Substitutions in an antibody Fv against a DUF1508 protein

The target is a bacterial DUF1508 domain-containing protein: MAKFVISRSTNAQYYFTFHGDNGERMLLSEMYVTKQSAINGAGAAKAASPYDKNYSRLTASNNQPYFLLKAENGQVLGVSETYSSTYARDTAIDTMKRTAPSASIVDNT

The starting Fv, numbered sequentially along each chain, is: VH: EVQLVESGGVVVQPGGSLRLSCAASGFTYIVLYSSWVRQAPGKGLEWVSLILFLGGTTYYADSVKGRFTISRDNSKNSLYLQMSSLRAEDTALYYCASETYDSWDYGDPIDYVWGKGTTVTVSS VL: DIQMTQSPSSLSASVGDRVTITCQASQVIDTALNWYQQKPGKAPKLLIYDASKLQTGVPSRFSGSGSGTDFTFTISSLQPEDIATYYCQQVYSYPYTFGPGTKVDIK

All structures and binding effects here are computed predictions, and none is measured.

Design 1 combines heavy Y33W, light N34F and light Y96F, and is strongly disfavored by the calculation. In the starting baseline, these residues from CDR-H1, L1 and L3 all hydrogen-bond to the target loop at T10 and N11. The variant has no reliable pose. Phenylalanine cannot make those bonds and tryptophan may crowd the loop, but their effects cannot be separated.

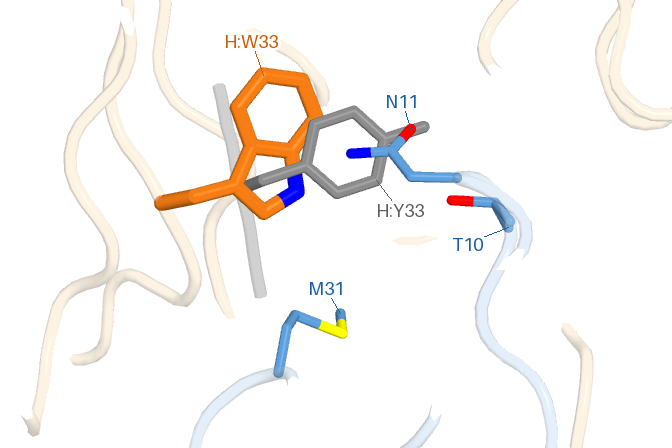
Heavy Y33W near target T10, N11 and M31, with the old side chain gray, the new one orange and target residues blue. In every panel, a dashed line is a polar contact in that particular model; the text counts only contacts that most of the models share.

Design 2, heavy L32F in CDR-H1, is predicted to bind more weakly. The leucine rests on a hydrophobic patch formed by target Y15, L28 and M31. A rigid ring may fit there less well, though the variant's placement is uncertain.

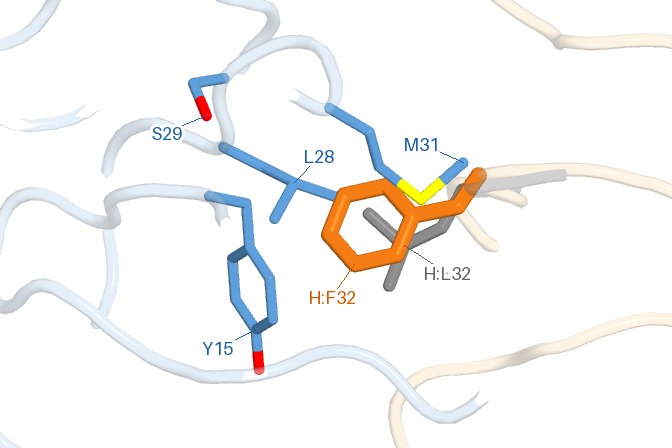
Heavy L32F beside target Y15, L28, S29 and M31.

Design 3 carries heavy F27V, L52T and G55S, and is expected to be a stronger binder. Heavy position 27, in CDR-H1, has no consistent target contact with either residue. In CDR-H2, threonine keeps the leucine's contact with target M31, and the new serine grazes target E30. Elsewhere, heavy L54 gains packing against target G78, and light Y96 gains a hydrogen bond to target N11. No single substitution can be credited, and all three enter the baseline.

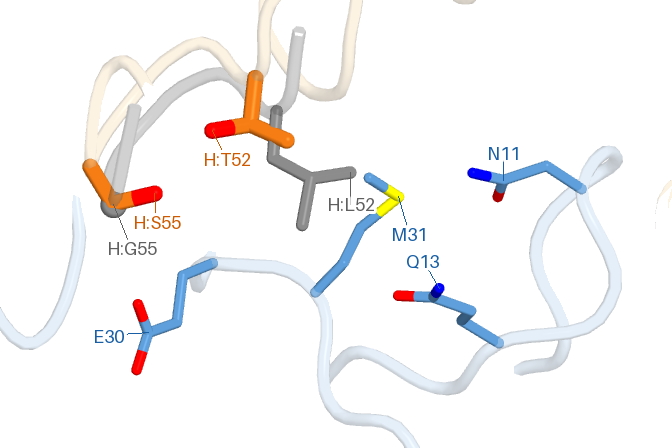
Heavy L52T and G55S with target N11, Q13, E30 and M31.

In design 4, heavy E99N, heavy P109D and light D50Y are expected to hurt badly. Heavy E99 in CDR-H3 hydrogen-bonds to both the side chain and backbone of target T10, while light D50 in CDR-L2 forms a salt bridge with target R8. Heavy P109 has no regular partner but may shape its loop. No dependable pose emerges, plausibly because two well-placed carboxylates are lost.

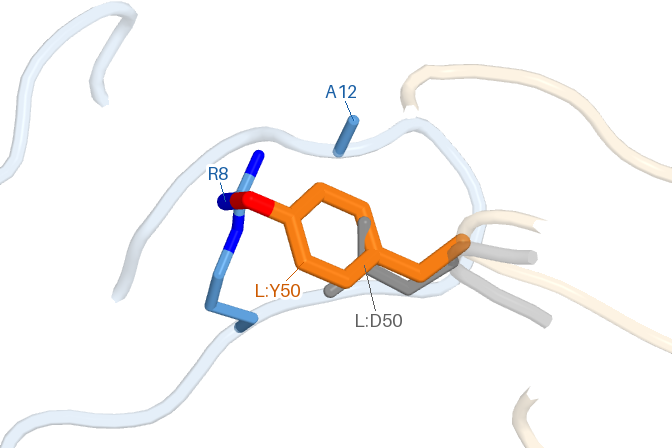
Light D50Y next to target R8 and A12.

With heavy I110L, light Y49H and light D50W, design 5 is predicted to bind far more weakly. In the baseline, heavy I110 in CDR-H3 lies against target Y15, and the framework residue light Y49 against target T10. The variant cannot be placed with confidence. Losing the charge opposite target R8 is again a possible cause, although the other substitutions confound it.

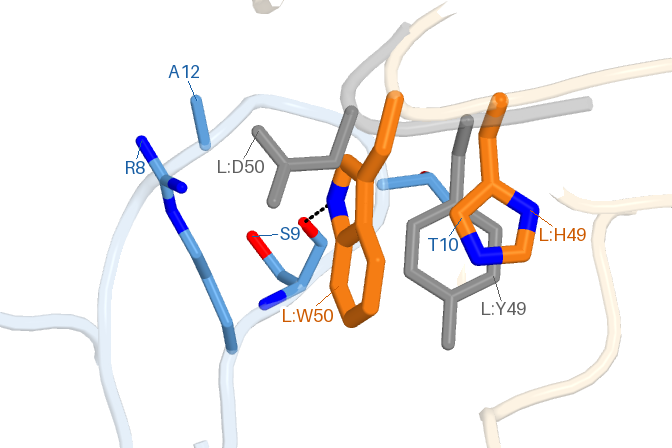
Light D50W and Y49H by target R8, S9, T10 and A12.

Design 6 puts heavy G107S, D108Q and Y112L into CDR-H3, and the calculation strongly disfavors it. Beforehand, heavy D108 only brushes target R25, heavy Y112 only brushes target T10, and the glycine has no stable contact. Such light contacts do not explain the result, and the new pose is unresolved. Replacing glycine might restrict the loop's shape.

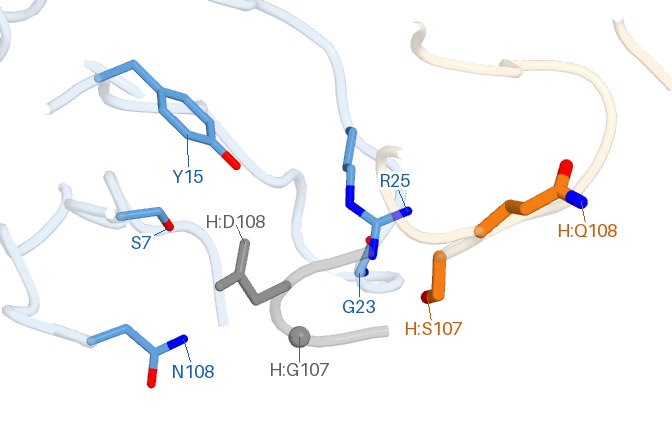
Heavy D108Q and G107S laid onto the baseline pose, near target Y15, G23 and R25.

Design 7, heavy I110F, is expected to be a weaker binder. Phenylalanine keeps the isoleucine's contact with target Y15 and also reaches target L28, so lost packing is not the explanation. The ring may be crowded by neighbors such as heavy Y101, which already lies on target L28.

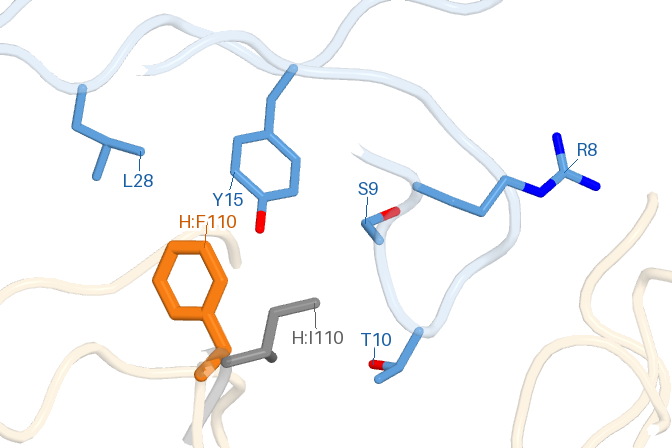
Heavy I110F with target T10, Y15 and L28.

Design 8, heavy D108M, leaves predicted binding about the same. Aspartate and methionine each just skim target R25, which suggests that the negative charge contributes little here. The baseline keeps aspartate.

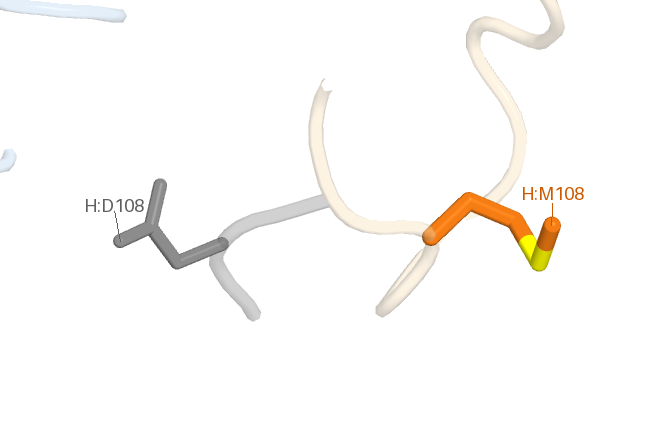
Heavy D108M, with the old binder laid onto the new pose and no target residue close enough to draw.

In design 9, heavy Y29P in CDR-H1 is expected neither to help nor to hurt appreciably. Neither residue consistently touches the target. Heavy I30 gains packing on target L28, and heavy Y101 gains packing and a hydrogen bond with target Y15, but these bring no clear predicted benefit. Proline is not carried forward.

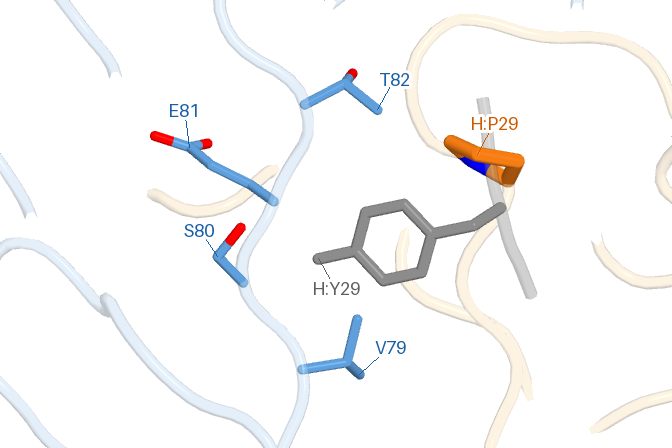
Heavy Y29P near target V79, S80, E81 and T82.

Design 10 brings together heavy Y33T, Y101L and S103Q, and is expected to be a much weaker binder. In the baseline, heavy Y33 hydrogen-bonds to target T10 and lies against N11 and M31. In CDR-H3, heavy Y101 covers target R25, L28 and E81, while heavy S103 is marginal to the interface. The variant lacks a trustworthy pose, and the loss of either ring could be responsible.

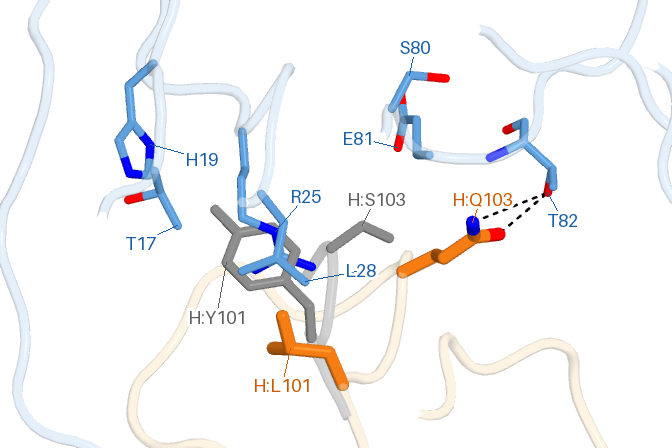
Heavy Y101L and S103Q among target T17, R25, L28 and E81.

Design 11, the reversion heavy T52L, is predicted to bind more tightly. Both side chains contact target M31, but the larger, nonpolar leucine probably suits methionine better. The gain comes even though heavy Y33 loses its contact with target M31 and light Y96 loses a hydrogen bond to target N11. Leucine returns to the baseline, and the benefit in design 3 now seems to come from heavy F27V, G55S or both.

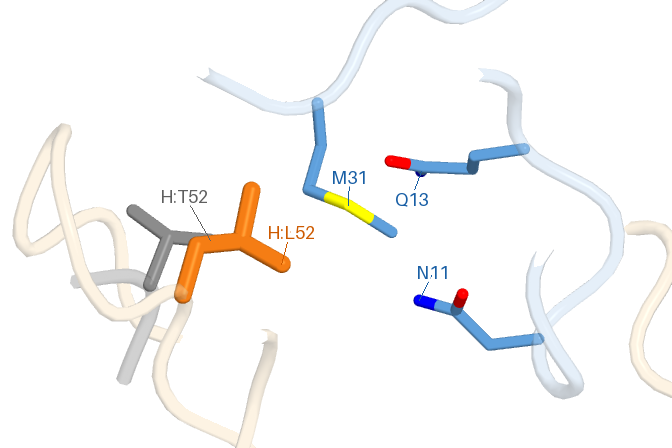
Heavy T52L beside target N11, Q13 and M31.

Heavy Y33L, alone in design 12, is expected to hurt greatly. Tyrosine offers a hydrogen bond to target T10 and a flat surface to target N11, whereas leucine has neither a hydroxyl nor a ring. Although the new pose is uncertain, the result suggests that hydrophobicity alone is insufficient here.

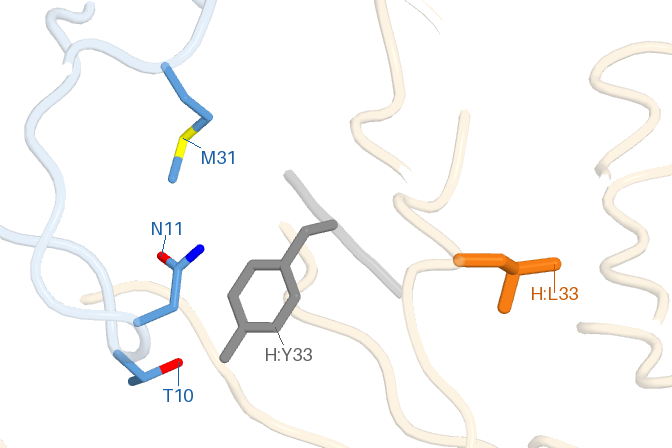
Heavy Y33L laid onto the baseline pose, with target T10, N11 and M31.

Design 13, with heavy L50I, heavy Y112H and light A32Y, is heavily disfavored by the calculation. The original contacts are all faint: heavy L50 in CDR-H2 with target N11, heavy Y112 with target T10, and light A32 in CDR-L1 with target R8 and A12. No convincing pose is found. Tyrosine may be too large for the alanine's space, but the contacts do not settle the cause.

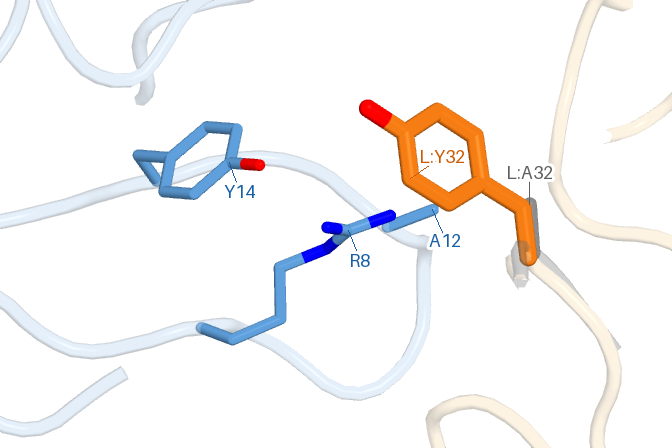
Light A32Y laid onto the baseline pose, near target R8, A12 and Y14.

Design 14 combines heavy I30L, Y101G and I110F, and is favored by the calculation. Heavy position 30 loses its faint contacts, and glycine gives up the tyrosine's packing on target T17, R25 and L28. Heavy F110 now spans target Y15, R25 and L28, where isoleucine meets only Y15. Heavy V31 gains contact with target L28 and light Y94 hydrogen-bonds to target Q13, while the heavy D105 backbone loses its bond to target R25. Since heavy I110F alone is disfavored in design 7, removing the tyrosine may make room for the new ring, though no design isolates that pairing. All three substitutions join the baseline.

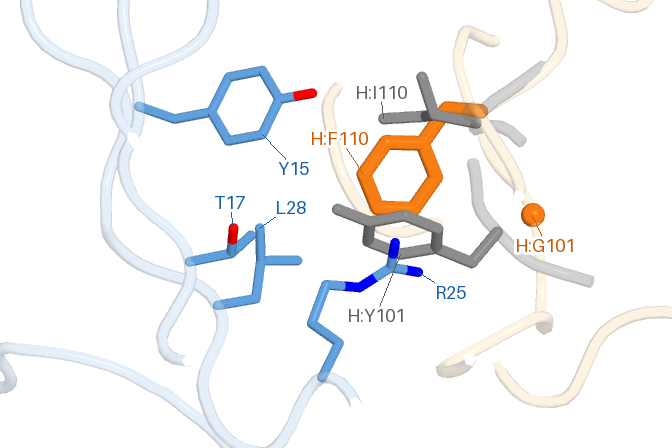
Heavy I110F and Y101G with target Y15, T17, R25 and L28.

Design 15, heavy Y33S, is predicted to bind much more weakly. Serine hydrogen-bonds to target N11 but gives up the tyrosine's packing there and its bond to target T10. Heavy L52 also loses contact with target M31, and heavy E99 with target S9, while heavy F53 gains contact with target V79. A small hydroxyl side chain apparently cannot replace tyrosine's reach and surface.

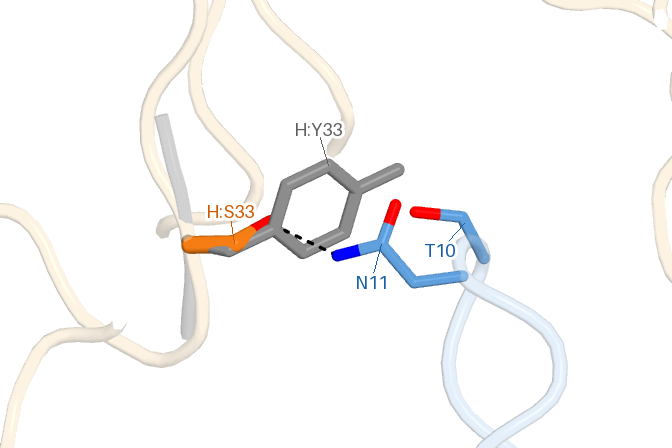
Heavy Y33S next to target T10 and N11.

The best overall is design 14, which is expected to be a much stronger binder than the start. It carries heavy F27V, I30L, G55S, Y101G and I110F, with the light chain unchanged.

Its sequence is: VH: EVQLVESGGVVVQPGGSLRLSCAASGVTYLVLYSSWVRQAPGKGLEWVSLILFLSGTTYYADSVKGRFTISRDNSKNSLYLQMSSLRAEDTALYYCASETGDSWDYGDPFDYVWGKGTTVTVSS VL: DIQMTQSPSSLSASVGDRVTITCQASQVIDTALNWYQQKPGKAPKLLIYDASKLQTGVPSRFSGSGSGTDFTFTISSLQPEDIATYYCQQVYSYPYTFGPGTKVDIK

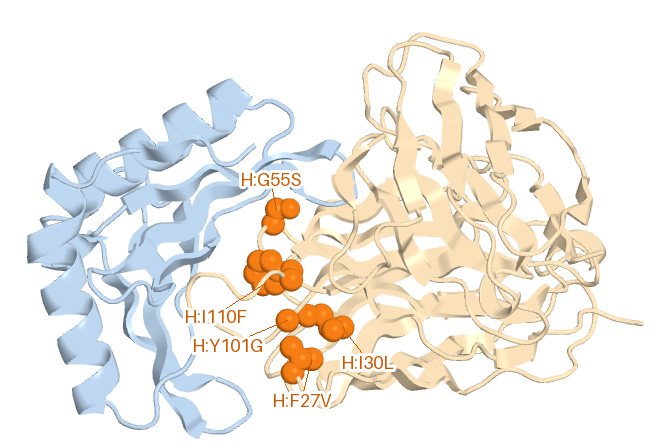
The whole final complex, with the target pale blue, the binder pale orange and side chains that differ from the start as orange spheres.

The predictions favor a binder that surrounds the target's T10 and N11 loop with precisely placed polar groups. Heavy Y33, heavy E99 and light N34 supply the hydrogen bonds, light L46, Y49, V91 and Y96 supply packing, and the acidic light D50 pairs with nearby target R8. Support is firmest for tyrosine at heavy 33, since the others are changed only in groups or not at all.

On the target's hydrophobic surface, the predictions prefer leucine at heavy 32 against target Y15 and L28, and leucine at heavy 52 against target M31. Heavy L54 and W104, both unvaried, add broad nonpolar packing, and heavy S55 hydrogen-bonds to target E30 in the final model. Phenylalanine at heavy 110 covers target Y15, R25 and L28, but is favored only in the design that also carries heavy Y101G and I30L.

The calculations argue against replacing heavy Y33, putting phenylalanine at heavy 32, or stripping several polar partners from the target's R8 to N11 segment. They also caution against adding bulk merely to gain a contact, or assuming that a loop residue is free to change because it hardly meets the target.